The target was a PepSY domain-containing protein from Bacillaceae, and the sequence used may represent just one domain of it.

Target sequence: MRKNFSILMITFMLLSVIGCEKNNDESIQGIAYASLTRTEQAALSDKHGVVKKVESIPNNATIFNKNYHKDKLYSVTFNGDNPEEKIVIYIDTKTNKKVGMIGGD

The starting binder was a nanobody of 119 residues: QLQLVESGGGLVQPGGSLRLSCEASGFTISTYHMGWYRQAPGKQRELVAFISRRGRTVYADSVKGRFTISRDNAKNTVYLQMNSLRPEDTAIYYCAAIYFSRLRAGYYWGKGTPVTVSS

In silico complex, binder last:
Amino acid sequence: MRKNFSILMITFMLLSVIGCEKNNDESIQGIAYASLTRTEQAALSDKHGVVKKVESIPNNATIFNKNYHKDKLYSVTFNGDNPEEKIVIYIDTKTNKKVGMIGGD
Amino acid sequence: QLQLVESGGGLVQPGGSLRLSCEASGFTISTYHMGWYRQAPGKQRELVAFISRRGRTVYADSVKGRFTISRDNAKNTVYLQMNSLRPEDTAIYYCAAIYFSRLRAGYYWGKGTPVTVSS
Repeated sequence: MRKNFSILMITFMLLSVIGCEKNNDESIQGIAYASLTRTEQAALSDKHGVVKKVESIPNNATIFNKNYHKDKLYSVTFNGDNPEEKIVIYIDTKTNKKVGMIGGD
Repeated sequence: QLQLVESGGGLVQPGGSLRLSCEASGFTISTYHMGWYRQAPGKQRELVAFISRRGRTVYADSVKGRFTISRDNAKNTVYLQMNSLRPEDTAIYYCAAIYFSRLRAGYYWGKGTPVTVSS
């Protein structure tokens, strides 16, 4: 069984809601993961990134596109072995493109 | 004081092999990702091989299948086995200890060891 797959869900209602968000989140996570360099990918402790809806890219991030769609913006957080080894990717789901990042090479 | 010291470089004929070593002092490599980079005259320094703390490896396409990176945390040493060497592999080879922070990757660099592949 895949470790992060929906089979580990606890309730029928949660499975339905989590399934819908997880399918959308899995697409967003996939775009974000593919945007990492090969060494960044190799440095992660978990290939699975945590997806969250956000309203803006923080000021301390590298911004690749200032004209991103705020209503369609998500962050994807990938963890390394240490708490300091986080990489955050910002995805605009209207264009399906990386528009910002924190960390990485 | 943190140091990385490369050894094992030299002159070798095409098709030959070399084994580079990089010994760390002042820190333990177990807490770092490690890499080999190279710089040929007139070119930018480029990644050759990378090995994560967990042992996952990445190779430049030009060396894949010919070079093997490995780490021995007990000896505080990282290695690059270079087989089927070509003149295009001629460069100064640098060892690096790599950590990713939430802002940017950080690097500790060795002094480099020259490798010349020539008939």

The site on the target had three main parts: a helix from R38 to A43 running into loop residues L44 and S45, an acidic loop carrying D81, E84 and E85, and the chain's tail, G103 to D105. Numbering runs sequentially along each chain and follows no antibody scheme. All structures and binding outcomes here were computed, and none was measured.

At the start, the binder's CDR2 met the helix and the acidic loop, while CDR3 lay along the tail. Each variant was made from the best design so far, called the reference, and compared with it. Mutations always refer to the binder.

The first variant carried R102H in CDR3, where the arginine made backbone-to-backbone hydrogen bonds with target E84 and G103. Its predicted association with the target was on par with the starting design, which remained the reference. Histidine made the same bonds, probably because they did not depend on the side chain.

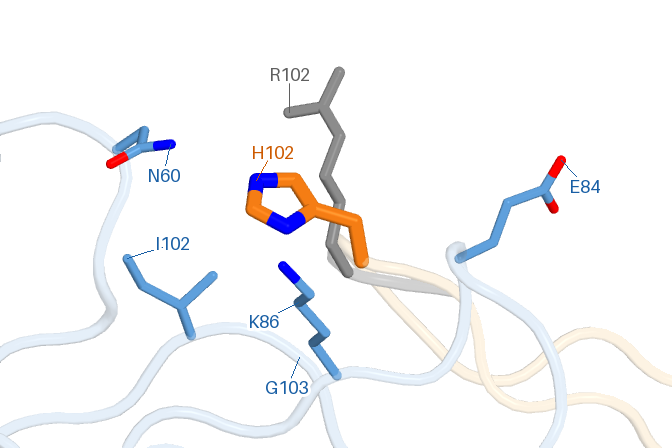
R102H is shown with the old side chain in gray, the new one in orange, and target N60, E84, K86, I102 and G103 in blue. Throughout, dashed lines are the polar contacts of just the one model drawn; the description keeps to bonds found in a majority of the models.

R54L/R56Y/V58W altered CDR2. R54 had touched target S45 and formed a salt bridge with D81, R56 had hydrogen-bonded to the backbone of target A42 and L44, and V58 had rested on target R38 and T39. With these mutations in place, predicted binding was much weaker, and they were dropped. No reliable pose emerged. Lost polar contacts and added bulk against the helix could both have contributed.

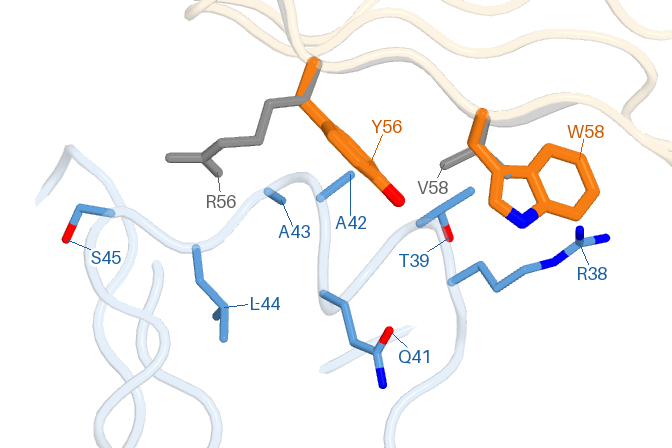
R56Y and V58W are overlaid on the earlier design's pose, beside target R38, T39, A42 and L44.

R102K replaced the CDR3 arginine whose backbone paired with target E84 and G103. The change had no net effect on computed binding and was not kept. Lysine retained only the bond to G103, suggesting that the one to E84 was dispensable.

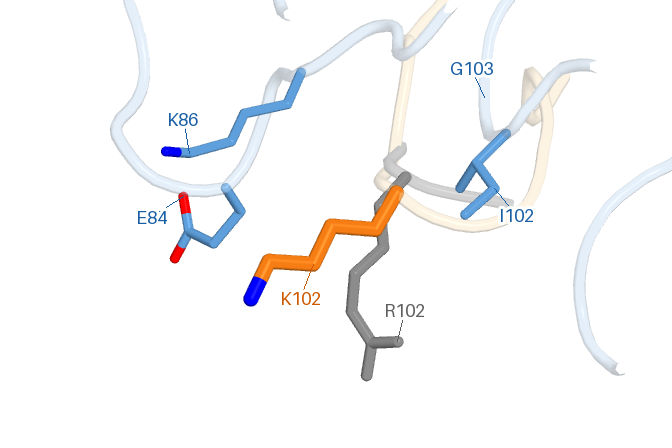
R102K is shown with target E84, K86, I102 and G103.

S52F/F100R/S101Y spanned CDR2 and CDR3. F100 had leaned on target A43, while S52 had grazed the helix and S101 the acidic loop and tail. Association was predicted to be strongly disfavored relative to the reference, which was retained. The binder could not be placed with confidence. The aromatic rings may have been too large for the serine sites, or arginine a poor partner for the methyl group of target A43.

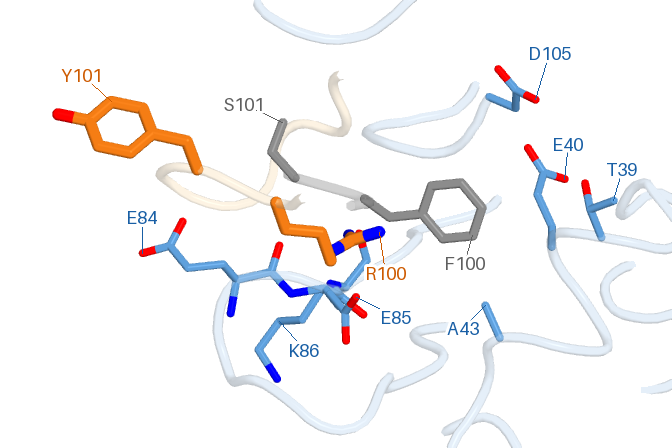
F100R and S101Y are overlaid on the earlier design's pose, near target E40, A43, E84 and K86.

R53K changed a CDR2 arginine that formed salt bridges with target D81 and E85. With lysine in place, modelled binding was stronger, and this variant became the reference. K53 bridged only to E85. Binder Y37 gained a hydrogen bond to target T39, and binder L47 and F50 reached target R38 and A43, respectively, although some other packing was lost. The slimmer cation may have let the binder settle differently while still pairing with the acidic loop.

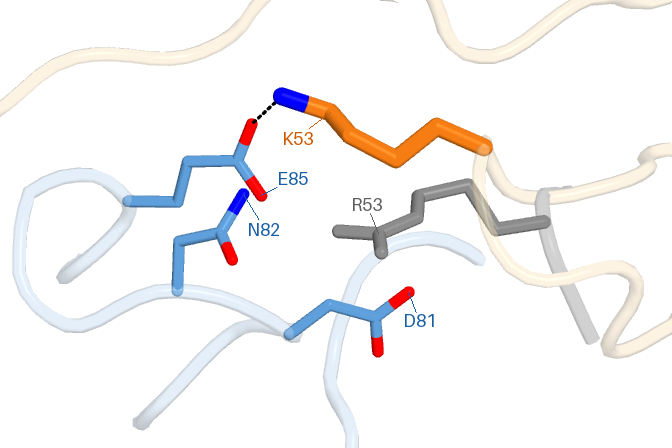
R53K is shown with target D81, N82 and E85.

S52R/K53A/I98V replaced that lysine, along with S52, now hydrogen-bonded to target D81, and I98 of CDR3, which touched target T39. No net change in binding was predicted, so the reference stood. A53 had no lasting contact, and V98 still touched T39. R52 formed a salt bridge with target D81, bonded to the backbone of L44 and lay against A43 and S45. A positive charge at binder position 52 may have compensated for the one removed next door.

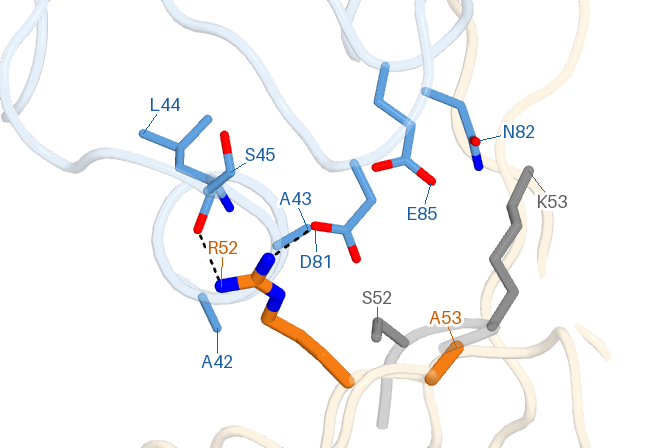
S52R and K53A are shown with target A43, L44, S45, D81 and E85.

Y99R/L103A/G106Q lay within CDR3. L103 had rested against target N60, whereas Y99 and G106 had no persistent partner on the target. Computed association was favored over the reference, and all three mutations were carried forward. R99 and Q106 also made no steady contact, and A103 only brushed the tail. Elsewhere, binder H33, F50 and K53 gained packing against target A43, T39 and D81, respectively, while the helix contacts acquired with R53K disappeared. These contacts did not clearly explain the improvement.

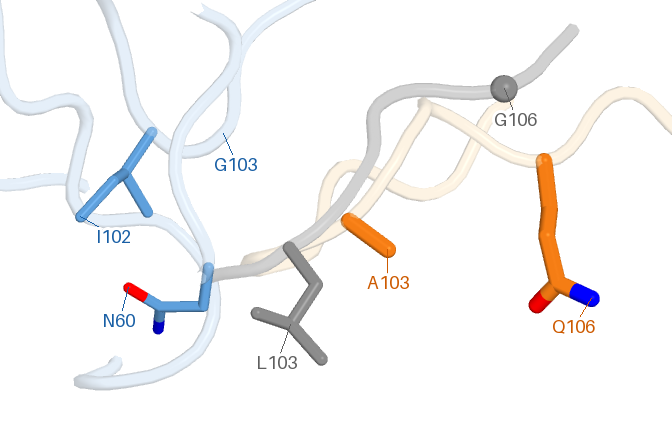
L103A and G106Q are shown with target N60, I102 and G103.

K53R/R56N/F100Y involved all three parts of the site. K53 had paired with target D81 and E85, R56 with the backbone of target A42 and L44, and F100 had contacted target E40, A43 and D105. With this set in place, binding was expected to be weaker, and it was discarded. R53 kept the salt bridges, but N56 lost the bond to L44 and Y100 the contact with D105. Asparagine was probably too short to replace arginine, and undoing R53K may have added to the cost.

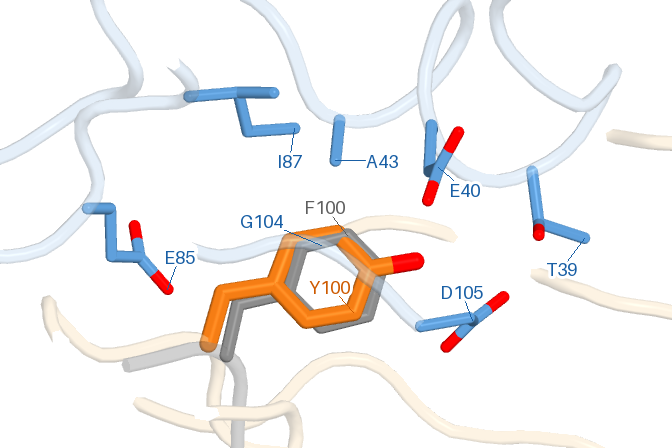
F100Y is shown with target T39, E40, A43, I87 and D105.

F100Y/S101G/R102G changed consecutive CDR3 residues. F100 had contacted target E40, A43 and D105, S101 had skimmed target E84 and the tail, and R102 had made backbone bonds to target E84 and G103. What followed was a predicted enhancement of binding, making this the reference.

Y100 hydrogen-bonded to target T39 and nestled against T39, E40, A43 and I87. G102 made little contact, but binder G101 and A103 both paired with the backbone of target G103, and binder L47 met target T39. Glycine permits backbone angles that other residues disfavor, so the loop may have fitted the tail better while repositioning the tyrosine. No single mutation could be credited.

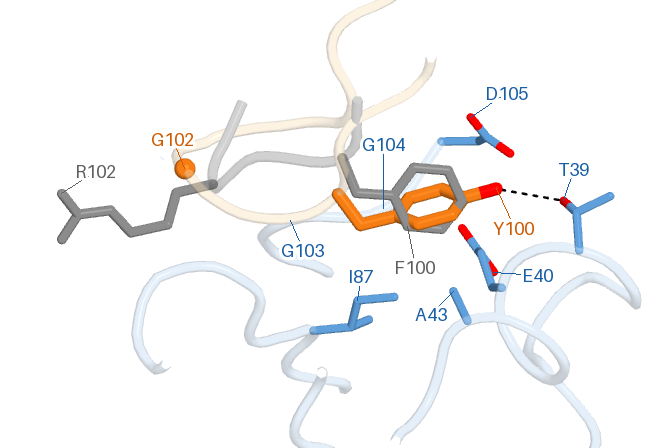
F100Y and R102G are shown with target T39, E40, A43, I87 and G103.

In F50S/R56F/R104L, the CDR2 mutations replaced F50, which covered target T39 and A42, and R56, which bonded to the target backbone at the helix end. R104 in CDR3 had only grazed target T62 and the tail. Modelled association was heavily disfavored, and the reference was unchanged. With no dependable pose, the cause was uncertain, but serine offers little packing surface and a phenylalanine side chain cannot supply arginine's hydrogen bonds.

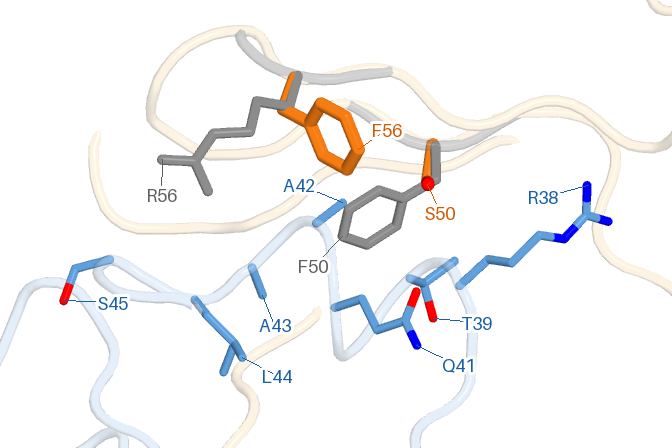
R56F and F50S are overlaid on the earlier design's pose, beside target T39, A42, A43 and L44.

R54N/R56Y/R104L removed three arginines: R54 paired with target D81, R56 bonded to target A42 and L44, and R104 lay loosely by the tail. Predicted binding was weaker than for the reference, and the variant was set aside. N54 made a hydrogen bond in place of the salt bridge, Y56 scarcely reached A42, and L104 remained peripheral. The diminished CDR2 contacts were a likely cause.

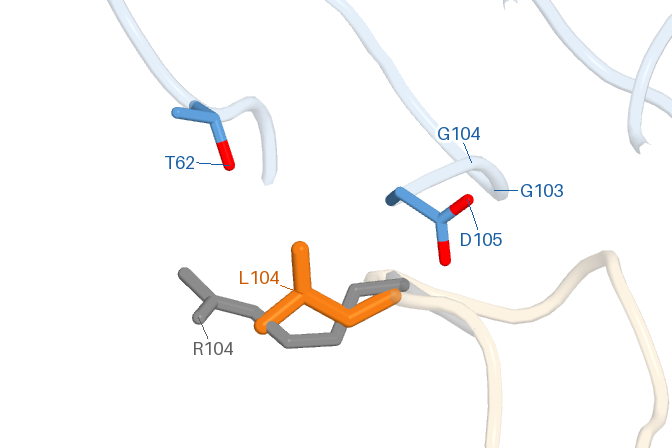
R104L is shown with target T62, G103, G104 and D105.

H33V/R56D/G101R changed a residue in each CDR. H33 had sat against target A43, R56 had held the backbone at the helix end, and G101 had paired with target G103. Severe impairment of binding was predicted, and nothing was kept. No trustworthy pose was found. Aspartate may have been repelled by backbone carbonyls where arginine had donated hydrogen bonds, though the other mutations could also have mattered.

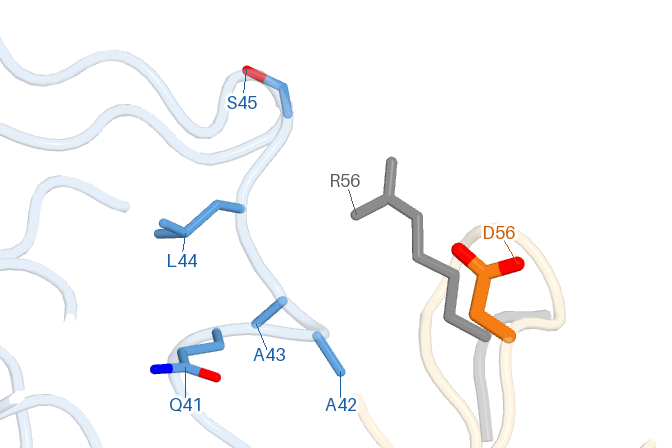
R56D is overlaid on the earlier design's pose, beside target Q41 through S45.

V58T exchanged a methyl group for a hydroxyl where CDR2 lay against target R38 and T39. Computed association was disfavored relative to the reference, so valine stayed. Threonine touched the same residues, so the contacts alone gave no explanation. Its hydroxyl may have shed water without finding a compensating partner.

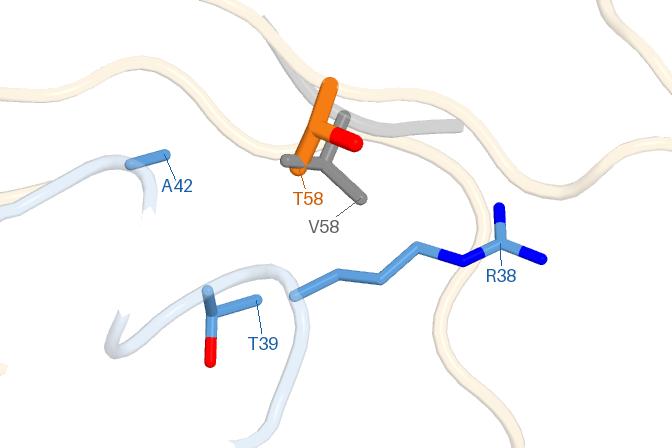
V58T is shown with target R38, T39 and A42.

R54G/R56N/G102H replaced the CDR2 arginines that engaged target D81, A42 and L44, plus a CDR3 glycine with only glancing contacts. With these changes, modelled binding was weaker, and the reference held. G54 hardly touched D81, N56 bonded to A42 but not L44, and H102 added no firm contact. Binder A105 also lost its packing against target G104. The CDR2 replacements probably lacked the necessary reach and charge.

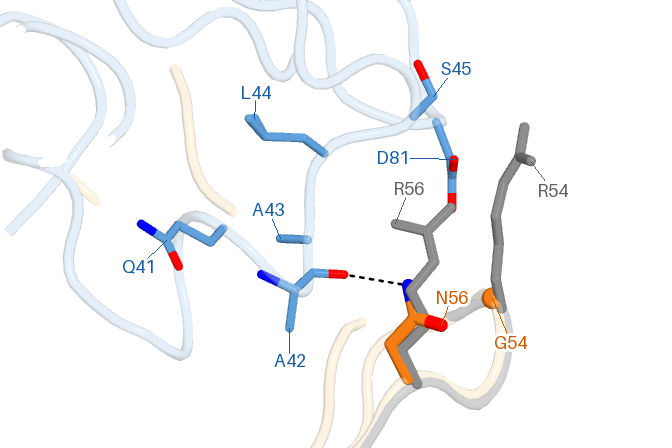
R56N and R54G are shown with target A42, L44, S45 and D81.

A103K lengthened a CDR3 residue whose backbone bonded to target G103. The predicted effect on binding was neutral, and alanine was retained. Lysine preserved that bond and reached target N60, a contact that apparently brought little net benefit.

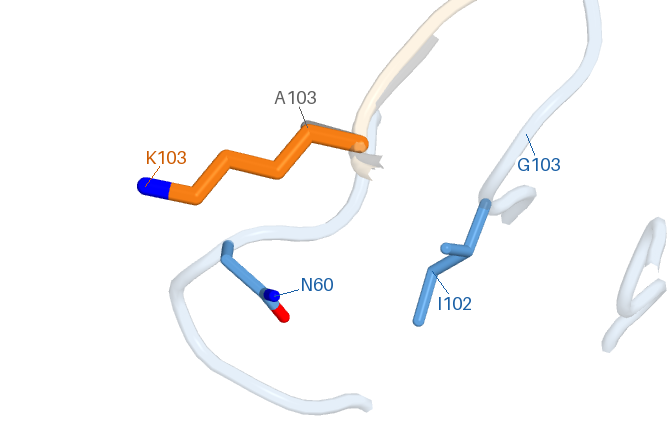
A103K is shown with target N60, I102 and G103.

K53R/R54G/G102H changed the CDR2 residues bridging to target E85 and D81, and the lightly engaged G102 of CDR3. Association was expected to be less favorable than for the reference, and the variant was dropped. R53 touched D81 without bridging to E85, G54 made a backbone hydrogen bond to D81, and H102 stayed marginal. Binder H33 picked up target E85 and binder R56 bridged to target D81, but these seemingly did not make up for the original charge pairs.

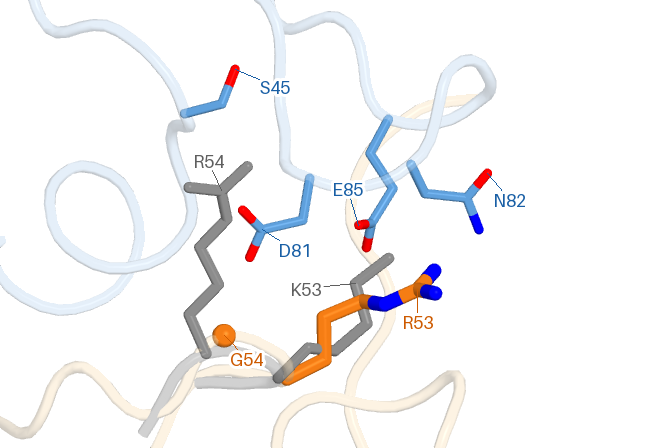
K53R and R54G are shown with target S45, D81, N82 and E85.

F50W/Y100E/R104S altered two aromatic residues on the target helix, F50 over T39 and A42 and Y100 over T39, E40 and A43, along with R104 near the tail. With the set in place, computed binding was far weaker, and it was rejected. The binding pose was left unresolved. Tryptophan may have crowded the helix, while glutamate would have removed a ring and brought negative charge near target E40.

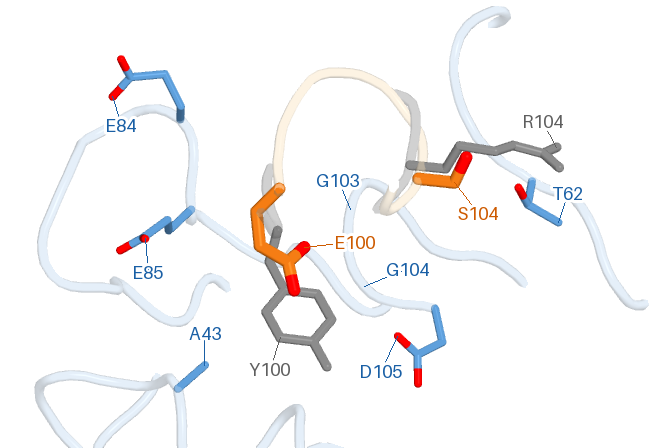
Y100E and R104S are overlaid on the earlier design's pose, near target A43, T62, E85 and G104.

T31K/Y100N/R104L combined a CDR1 position that brushed target E85 with the helix-bound Y100 and the peripheral R104. A large impairment of binding was predicted, leaving the reference in place. The pose shifted: K31 found no stable partner, N100 only skimmed target E84 and E85, and L104 made little contact. Binder G101 and A105 lost their backbone bonds to the tail, suggesting that the tyrosine had helped to hold CDR3 in position.

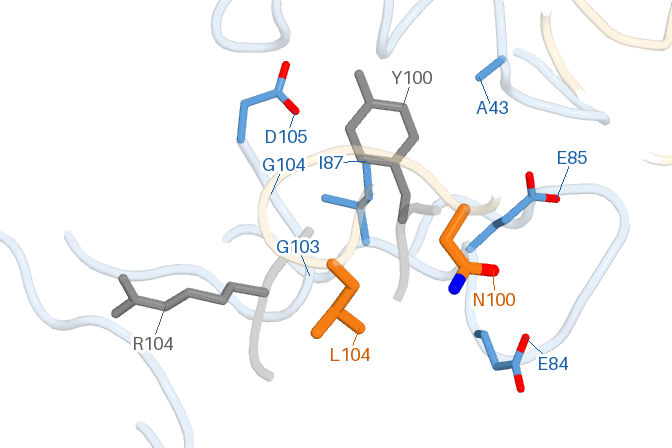
Y100N and R104L are shown with target A43, E84, E85, I87 and G104.

R104P changed only the CDR3 arginine that grazed target T62, G103 and G104. Predicted association was disfavored relative to the reference, so arginine stayed. P104 just brushed target G104, and neighboring binder A103 lost its backbone bond to target G103. Proline's ring may have constrained the loop, and losing a positive charge near an acidic surface could also have counted.

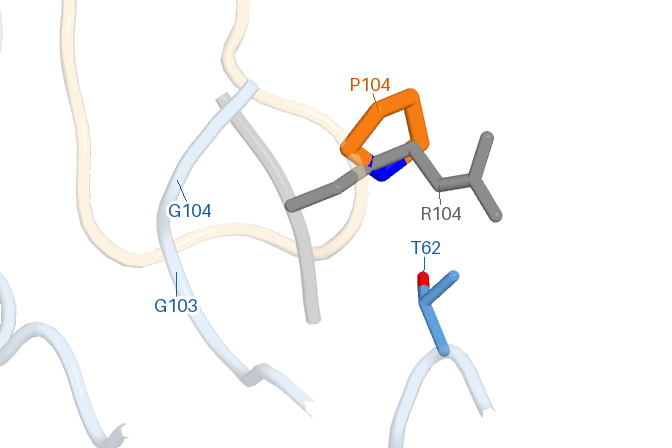
R104P is shown with target T62, G103 and G104.

The best design overall thus carried R53K/Y99R/F100Y/S101G/R102G/L103A/G106Q. It was predicted to bind far better than the starting nanobody, and its interface was modelled with confidence.

Final sequence: QLQLVESGGGLVQPGGSLRLSCEASGFTISTYHMGWYRQAPGKQRELVAFISKRGRTVYADSVKGRFTISRDNAKNTVYLQMNSLRPEDTAIYYCAAIRYGGARAQYYWGKGTPVTVSS

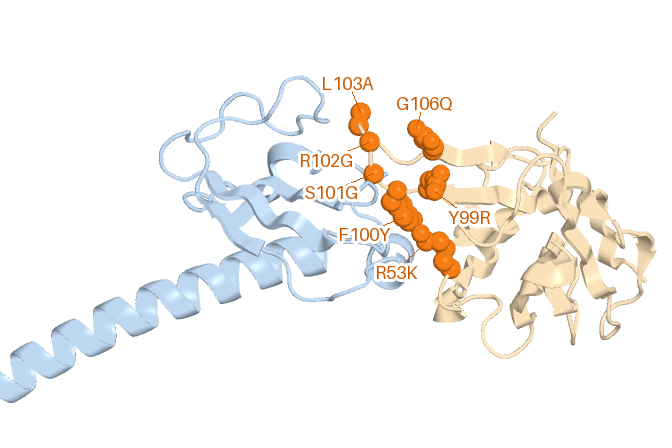
The whole final complex is shown with the target in pale blue, the binder in pale orange, and side chains that differ from the start as orange spheres.

Against the target helix, the predictions favored aromatic and nonpolar binder residues: F50 over T39 and A42, V58 against R38 and T39, and Y100 between the helix and I87, hydrogen-bonded to T39. Binder H33 and L47 added packing, while Y59 and D61 held target R38 through a backbone hydrogen bond and a salt bridge, respectively.

At the helix end and acidic loop, they favored long, positive side chains in CDR2: R56 for the backbone of target A42 and L44, R54 for target D81, and lysine over arginine at position 53 for target E85. Every variant lacking R54 or R56 was predicted to bind less well, although neither was mutated alone. Along the target's tail, they favored backbone pairing through binder G101, A103 and A105, with some freedom of side chain at binder positions 102 and 103.

The predictions argued against threonine at binder position 58 and proline at 104. With less certainty, because the mutations came in groups, they also argued against replacing F50, stripping positive charge from CDR2, or giving up the aromatic ring at position 100.